# Side-chain changes in a minibinder against PqqD

The target is the pyrroloquinoline quinone biosynthesis peptide chaperone PqqD from *Deinococcus*.

Target sequence: MSLHLYRGARLRYDRTREQHVLLRAEEVTELNATAFEILSLCDGRSDAAVVAELLTRYPQADPAELAADVAEFLAEAQASQWIQRTEGTP

Starting binder: SNPLYILADQLFVEEDGEVRYYEPGQGNYPDPTDEEEEEAMRRLKEEGLSKEEIRERVKEAYKEAMGEPLSERRLRVLNVLLDIVWDEVEEEEQ

This is the structural model for those sequences.
């Protein structure tokens, strides 16, 4: 499964308001640091690759807890149409 | 390639004199990249337009393409996007 931002969604940094945002056709969503970091990793990589990269960045994190937190975030992001998944070419 | 359509809604595509709108999840046309949005803004600034003038022209381009003005929600997104892209192009020029 490859993770991507939902079609039409963009991650941008709003310098005027000093915050990261997810822009969609009818909604601007403020992102906290964790949400921005995870969404930035949804660049075609797998769920496991997202967790692996975060473990590299946070070597003191408990791997099982981090994996669970990432899985929960991605499930909610998918449900909210912030991201979409592909299984590759049909 | 019309810079106003690129900024109006990331989903407009102009193909040889025809403007087509794709809803999120429709069609095979890719979204504009950050670089394409920045280039669109740069071209409009090089024509001598202020940010406010660019905003008004983008709103009119949307209205011409869709037959109705931007909704309040879409306008809010547009204003944030234009602030962001304007600031990025300004930073490059300094």
């Amino acid at each position: 499964m490859s993770l991507h931002l939902y079609r039409g969604a963009r991650l941008r940094y709003d310098r005027t308001r000093e915050q990261h945002v997810l822009l969609r056709a009818e909604e601007v969503t403020e992102l906290n640091a964790t949400a921005f970091e995870i969404l930035s990793l949804c660049d075609g990589r797998s769920d496991a690759a997202v967790v692996a990269e975060l473990l590299t960045r946070y070597p003191q994190a408990d791997p099982a807890e981090l994996a669970a937190d990432v899985a929960e975030f991605l499930a909610e992001a998918q449900a909210s149409q912030w991201i979409q998944r592909t299984e590759g070419t049909p | 390639s019309n810079p106003l359509y690129i900024l109006a809604d990331q989903l407009f595509v102009e193909e040889d004199g025809e403007v087509r709108y794709y809803e999120p999840g429709q069609g095979n046309y890719p979204d504009p990249t950050d670089e394409e949005e920045e280039e669109a803004m740069r071209r409009l600034k090089e024509e001598g337009l202020s940010k406010e003038e660019i905003r008004e022209r983008v709103k009119e381009a949307y209205k011409e393409a869709m037959g109705e003005p931007l909704s309040e929600r879409r306008l809010r997104v547009l204003n944030v996007l234009l602030d962001i892209v304007w600031d990025e192009v300004e930073e490059e020029e300094q």

All structures and binding effects here are computed predictions, not measurements.

## Ile84Lys

Binder Ile84, in helix 4, packs against target Arg12, Tyr13 and Asp14. With lysine, the predicted grip is far looser. No reliable bound arrangement emerges, perhaps because a long, charged chain suits this packing site poorly. The starting binder remains the parent sequence.

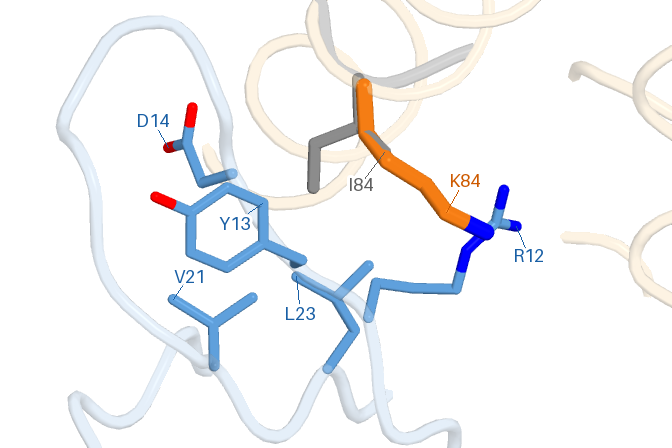
Ile84Lys, overlaid on the parent's pose, near Arg12, Tyr13 and Asp14, with the old side chain gray, the new orange and target residues blue. Only one of the repeated predictions is pictured each time, with dashes for its possible hydrogen bonds; a bond that most other predictions lack is treated as absent in the text.

## Glu91Asp

Glu91, late in helix 4, forms a salt bridge with target Arg15. Shortening it to aspartate leaves predicted binding about the same. The bridge disappears, suggesting it contributes little. The parent stays.

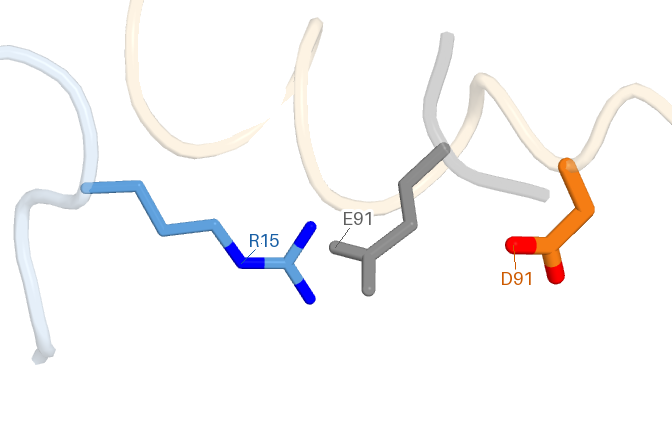
Glu91Asp beside target Arg15.

## Val77Ile

Val77, in helix 4, packs against target Leu23 and the stretch from Ala25 to Val28. The predicted verdict on isoleucine is a greatly impaired binder. It loses Leu23 and Ala25, so the extra methylene may crowd a close fit. Valine stays.

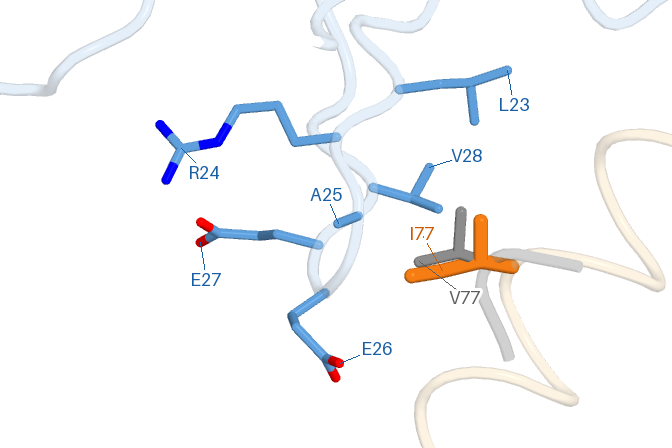
Val77Ile with target Leu23 through Val28.

## Arg73Ile

Arg73, in helix 4, packs on target Glu26, forms a salt bridge with it and hydrogen-bonds to its backbone. The isoleucine form is predicted to grip less tightly. Only packing survives, and the missing polar bonds probably explain the decline. Arginine stays.

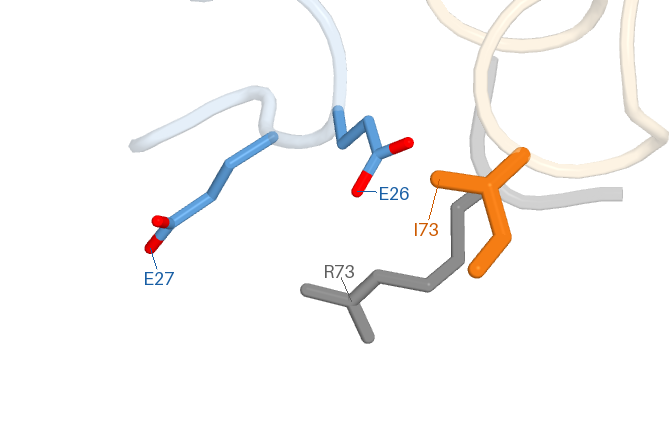
Arg73Ile beside target Glu26 and Glu27.

## Gln10Glu

Binder Gln10, in helix 1, grazes target Arg10. With glutamate, the modelled grip is essentially no tighter or looser. The new side chain only brushes target Ala25, its charge finding no steady partner. The parent stays.

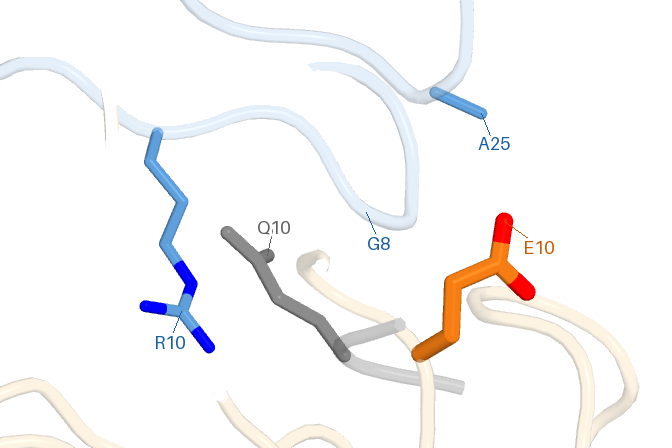
Gln10Glu near target Gly8, Arg10 and Ala25.

## Asp31Tyr

Asp31, in a binder loop, forms a salt bridge with target Arg7 and hydrogen-bonds to the Gly8 backbone. Tyrosine brings little change in predicted binding. Its ring packs on target Gly8 and Arg10, possibly offsetting the lost bonds. Aspartate stays.

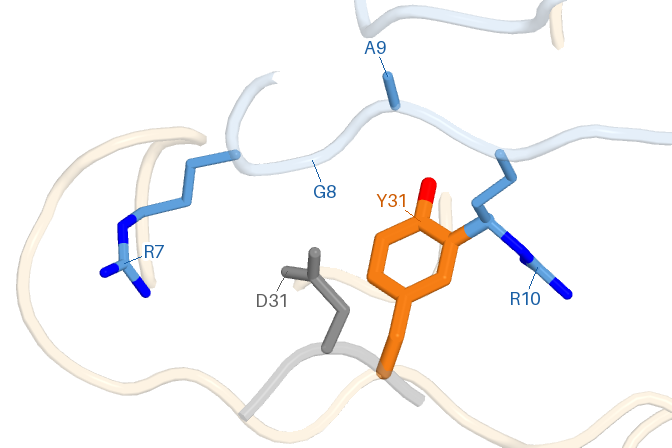
Asp31Tyr with target Arg7 through Arg10.

## Ile84Tyr

Tyrosine replaces the isoleucine lying against target Arg12, Tyr13 and Asp14. This design is predicted to be severely impaired. The ring misses Asp14, while binder Leu81 loses target Leu23 and binder Glu38 loses its bridge to Arg12. Its bulk probably disturbs the surrounding fit. Isoleucine stays.

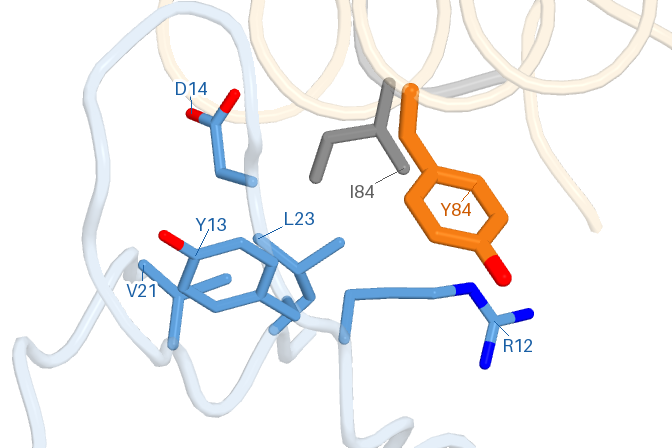
Ile84Tyr among target Arg12, Tyr13, Asp14, Val21 and Leu23.

## Tyr29Asp

Tyr29, in a binder loop, hydrogen-bonds through its backbone to target Arg7. The aspartate form is predicted to grip more tightly. Asp29 makes no lasting contact, but binder Gln10 now packs on target Leu23 and hydrogen-bonds to the Gly8 and Leu23 backbones. The benefit may therefore be indirect. This design becomes the parent sequence.

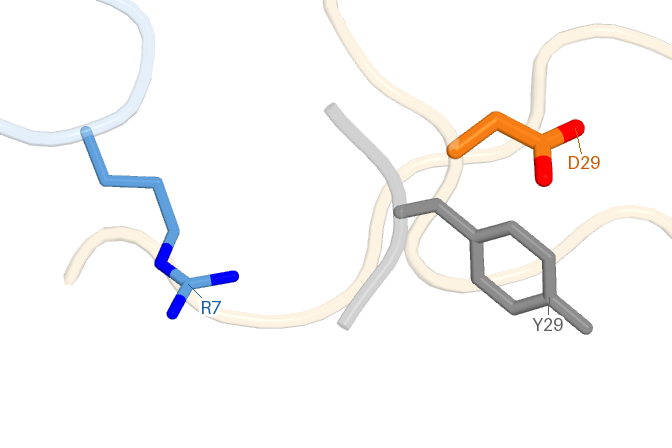
Tyr29Asp near target Arg7.

## Asp34Glu/Glu91Leu

In this parent, Asp34 in helix 2 forms salt bridges with target Arg10 and Arg12, while Glu91 packs and pairs with target Arg15. With glutamate at 34 and leucine at 91, the predicted grip is tighter. Glu34 retains Arg12 but not Arg10, Leu91 only skims Arg15, and binder Asp9 gains a bridge to Arg10. Neither change can be credited alone. Both enter the parent sequence.

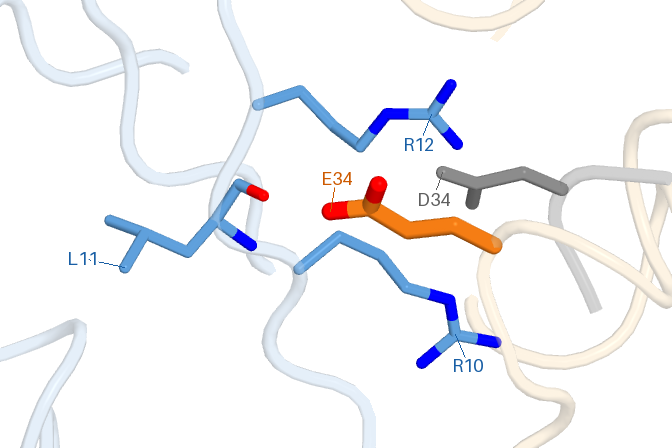
Asp34Glu with target Arg10, Leu11 and Arg12.

## Gln10Pro

Gln10 now hydrogen-bonds to the backbones of target Gly8 and Leu23 and packs on Gly8 and Arg10. Proline leaves the expected binding about level. It keeps the packing without the hydrogen bonds, suggesting these are dispensable. The parent stays.

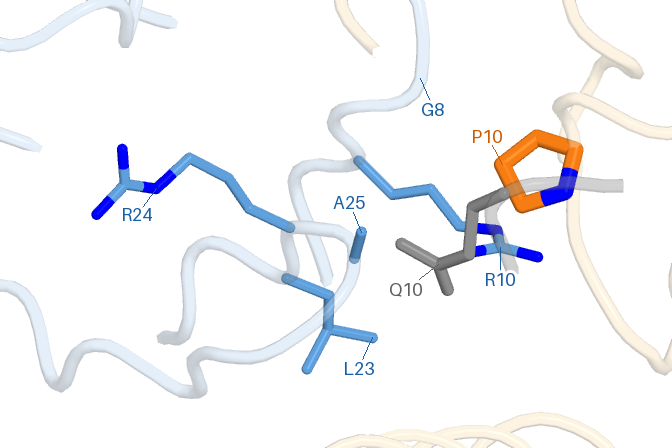
Gln10Pro near target Gly8, Arg10 and Leu23.

## Arg73Lys/Asp83Pro

Here Arg73 packs on target Glu26 and pairs with Glu27, while Asp83, also in helix 4, pairs with target Arg17. The lysine and proline combination gives an impaired binder by prediction. Lys73 merely packs on Glu26, and Pro83 has no steady partner. Either lost bridge could matter, as could proline's tendency to distort helices. Neither change is kept.

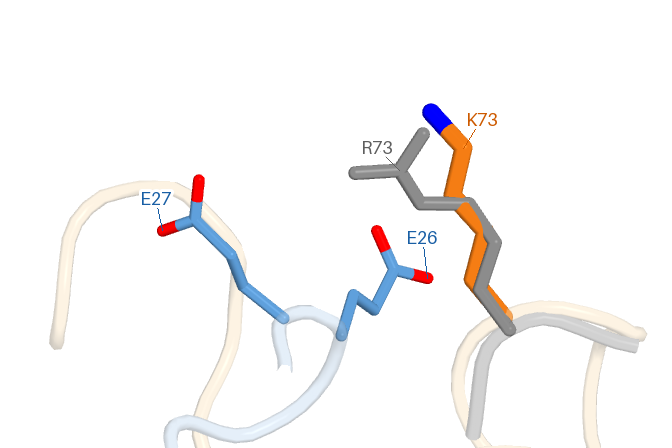
Arg73Lys beside target Glu26 and Glu27.

## Glu15Ile

Glu15, in a binder loop, lightly brushes target Tyr6 and Gln81. The isoleucine form is expected to grip about as tightly. It makes no persistent contact, consistent with a peripheral position. Glutamate stays.

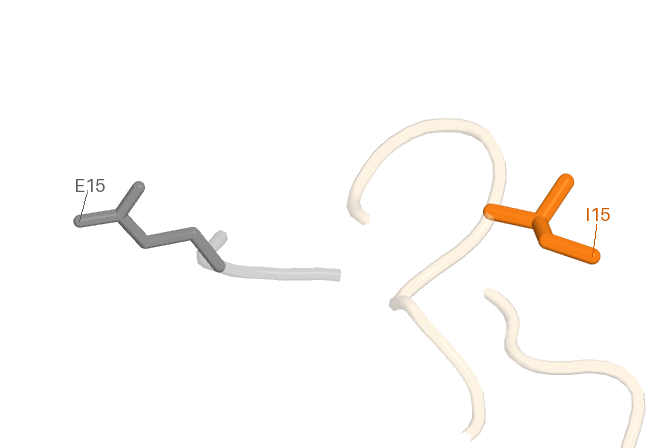
Glu15Ile, with the old binder overlaid on the new pose and no target residue near enough to draw.

## Ile84Leu

Ile84 still rests on target Arg12, Tyr13 and Asp14. With its isomer leucine, the predicted grip is looser. Leu84 touches Arg12 and Asp14, and neighboring binder Asp83 loses its bridge to target Arg17. Moving the branch away from the beta carbon may spoil the fit. Isoleucine stays.

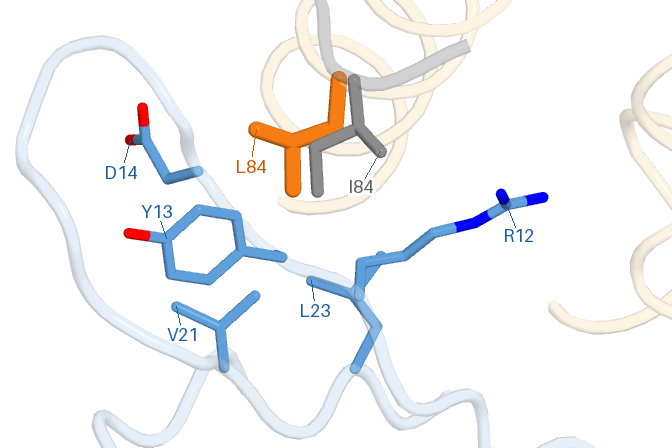
Ile84Leu with target Arg12, Tyr13 and Asp14.

## Pro32Ile

Pro32, in a binder loop, packs on target Arg10. Isoleucine makes little difference to computed binding. A hydrogen bond from its backbone to Arg10 replaces the packing and may compensate for it. Proline stays.

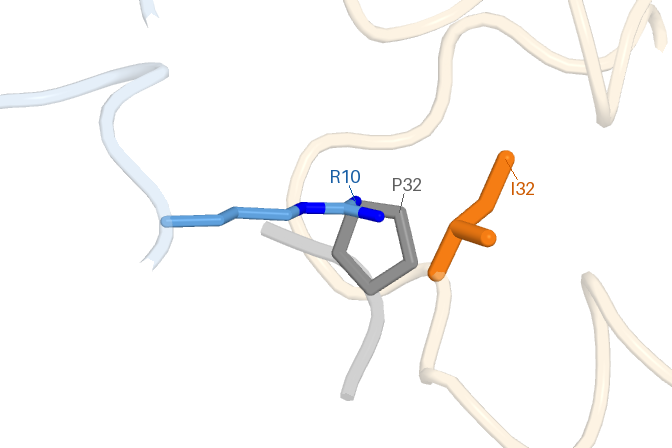
Pro32Ile beside target Arg10.

## Pro32Gln

Glutamine replaces the same proline against target Arg10. The predicted verdict is an impaired binder. Gln32 holds no steady contact, and binder Asp9 also loses its bridge to Arg10. Unlike isoleucine, glutamine apparently supplies nothing in place of proline's packing. The parent stays.

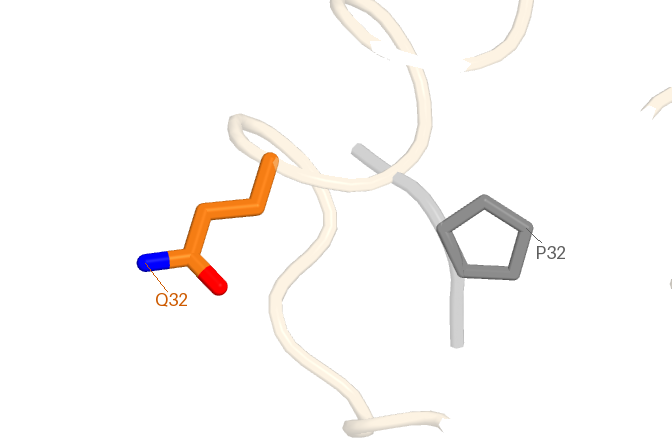
Pro32Gln, with the old binder overlaid on the new pose and no target residue within drawing range.

## Ile84Val

Valine trims the side chain that meets target Arg12, Tyr13 and Asp14. This form is predicted to grip about as tightly. Like leucine, it touches Arg12 and Asp14 but not Tyr13, so losing Tyr13 cannot alone explain leucine's decline. The beta branching shared by valine and isoleucine is the likelier requirement. The parent stays.

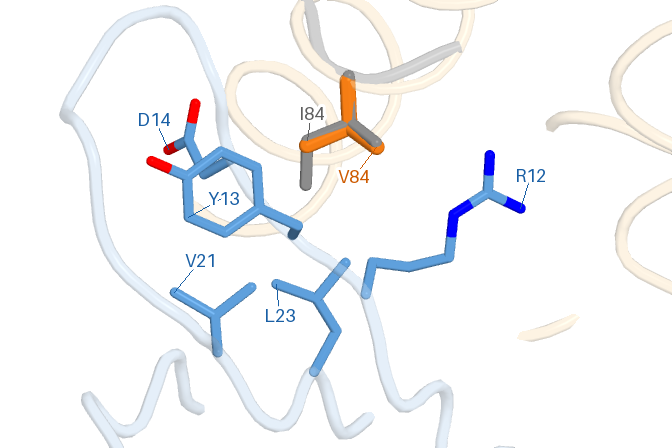
Ile84Val with target Arg12, Tyr13 and Asp14.

## Gln10Leu

Leucine replaces the glutamine that packs on target Gly8 and Arg10 and bonds to the Gly8 and Leu23 backbones. The predicted grip is tighter. Leu10 forgoes the hydrogen bonds but packs on Gly8, Arg10 and Leu23. Nonpolar contact with Leu23, which neither glutamate nor proline made, plausibly explains the gain. The change is kept.

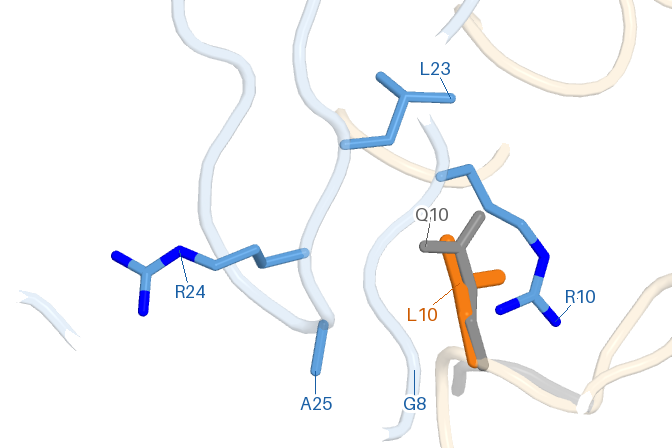
Gln10Leu with target Gly8, Arg10 and Leu23.

## The resulting binder

The best design carries Gln10Leu/Tyr29Asp/Asp34Glu/Glu91Leu and is predicted to bind far better than the starting binder.

Final sequence: SNPLYILADLLFVEEDGEVRYYEPGQGNDPDPTEEEEEEAMRRLKEEGLSKEEIRERVKEAYKEAMGEPLSERRLRVLNVLLDIVWDEVELEEQ

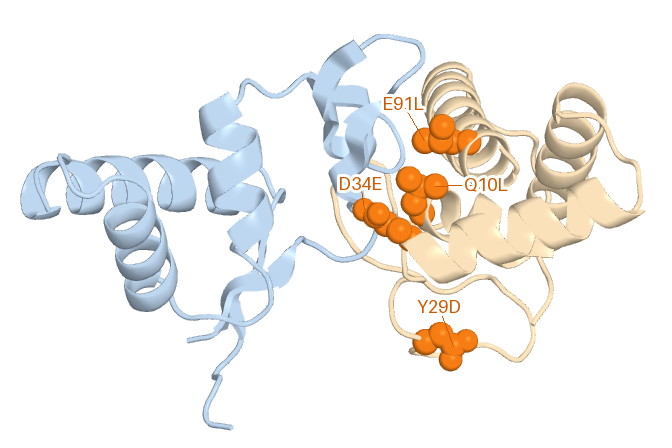
The final complex, target pale blue and binder pale orange, with side chains that differ from the start as orange spheres.

## What the predictions favor

The predictions favor compact nonpolar side chains along binder helix 4: valine at 77 against target Ala25 through Val28, and isoleucine or valine at 84 against Arg12 and Asp14. Target Leu23 is a recurring packing partner, met by binder Val80, Leu81 and the favored leucine at 10.

Around this packing, charges are largely complementary. Arginine suits binder position 73, facing target Glu26, while binder Asp9, Asp31, Glu34, Glu37 and Glu38 meet target Arg7, Arg10 and Arg12. Not every salt bridge appears necessary, since those at 31 and 91 can go with little predicted cost. Aspartate is favored over tyrosine at 29, probably indirectly, and Glu34 and Leu91 are supported only as a pair.

The changes to avoid are isoleucine at 73 or 77, lysine, tyrosine or leucine at 84, glutamine at 32, and the combination Arg73Lys/Asp83Pro.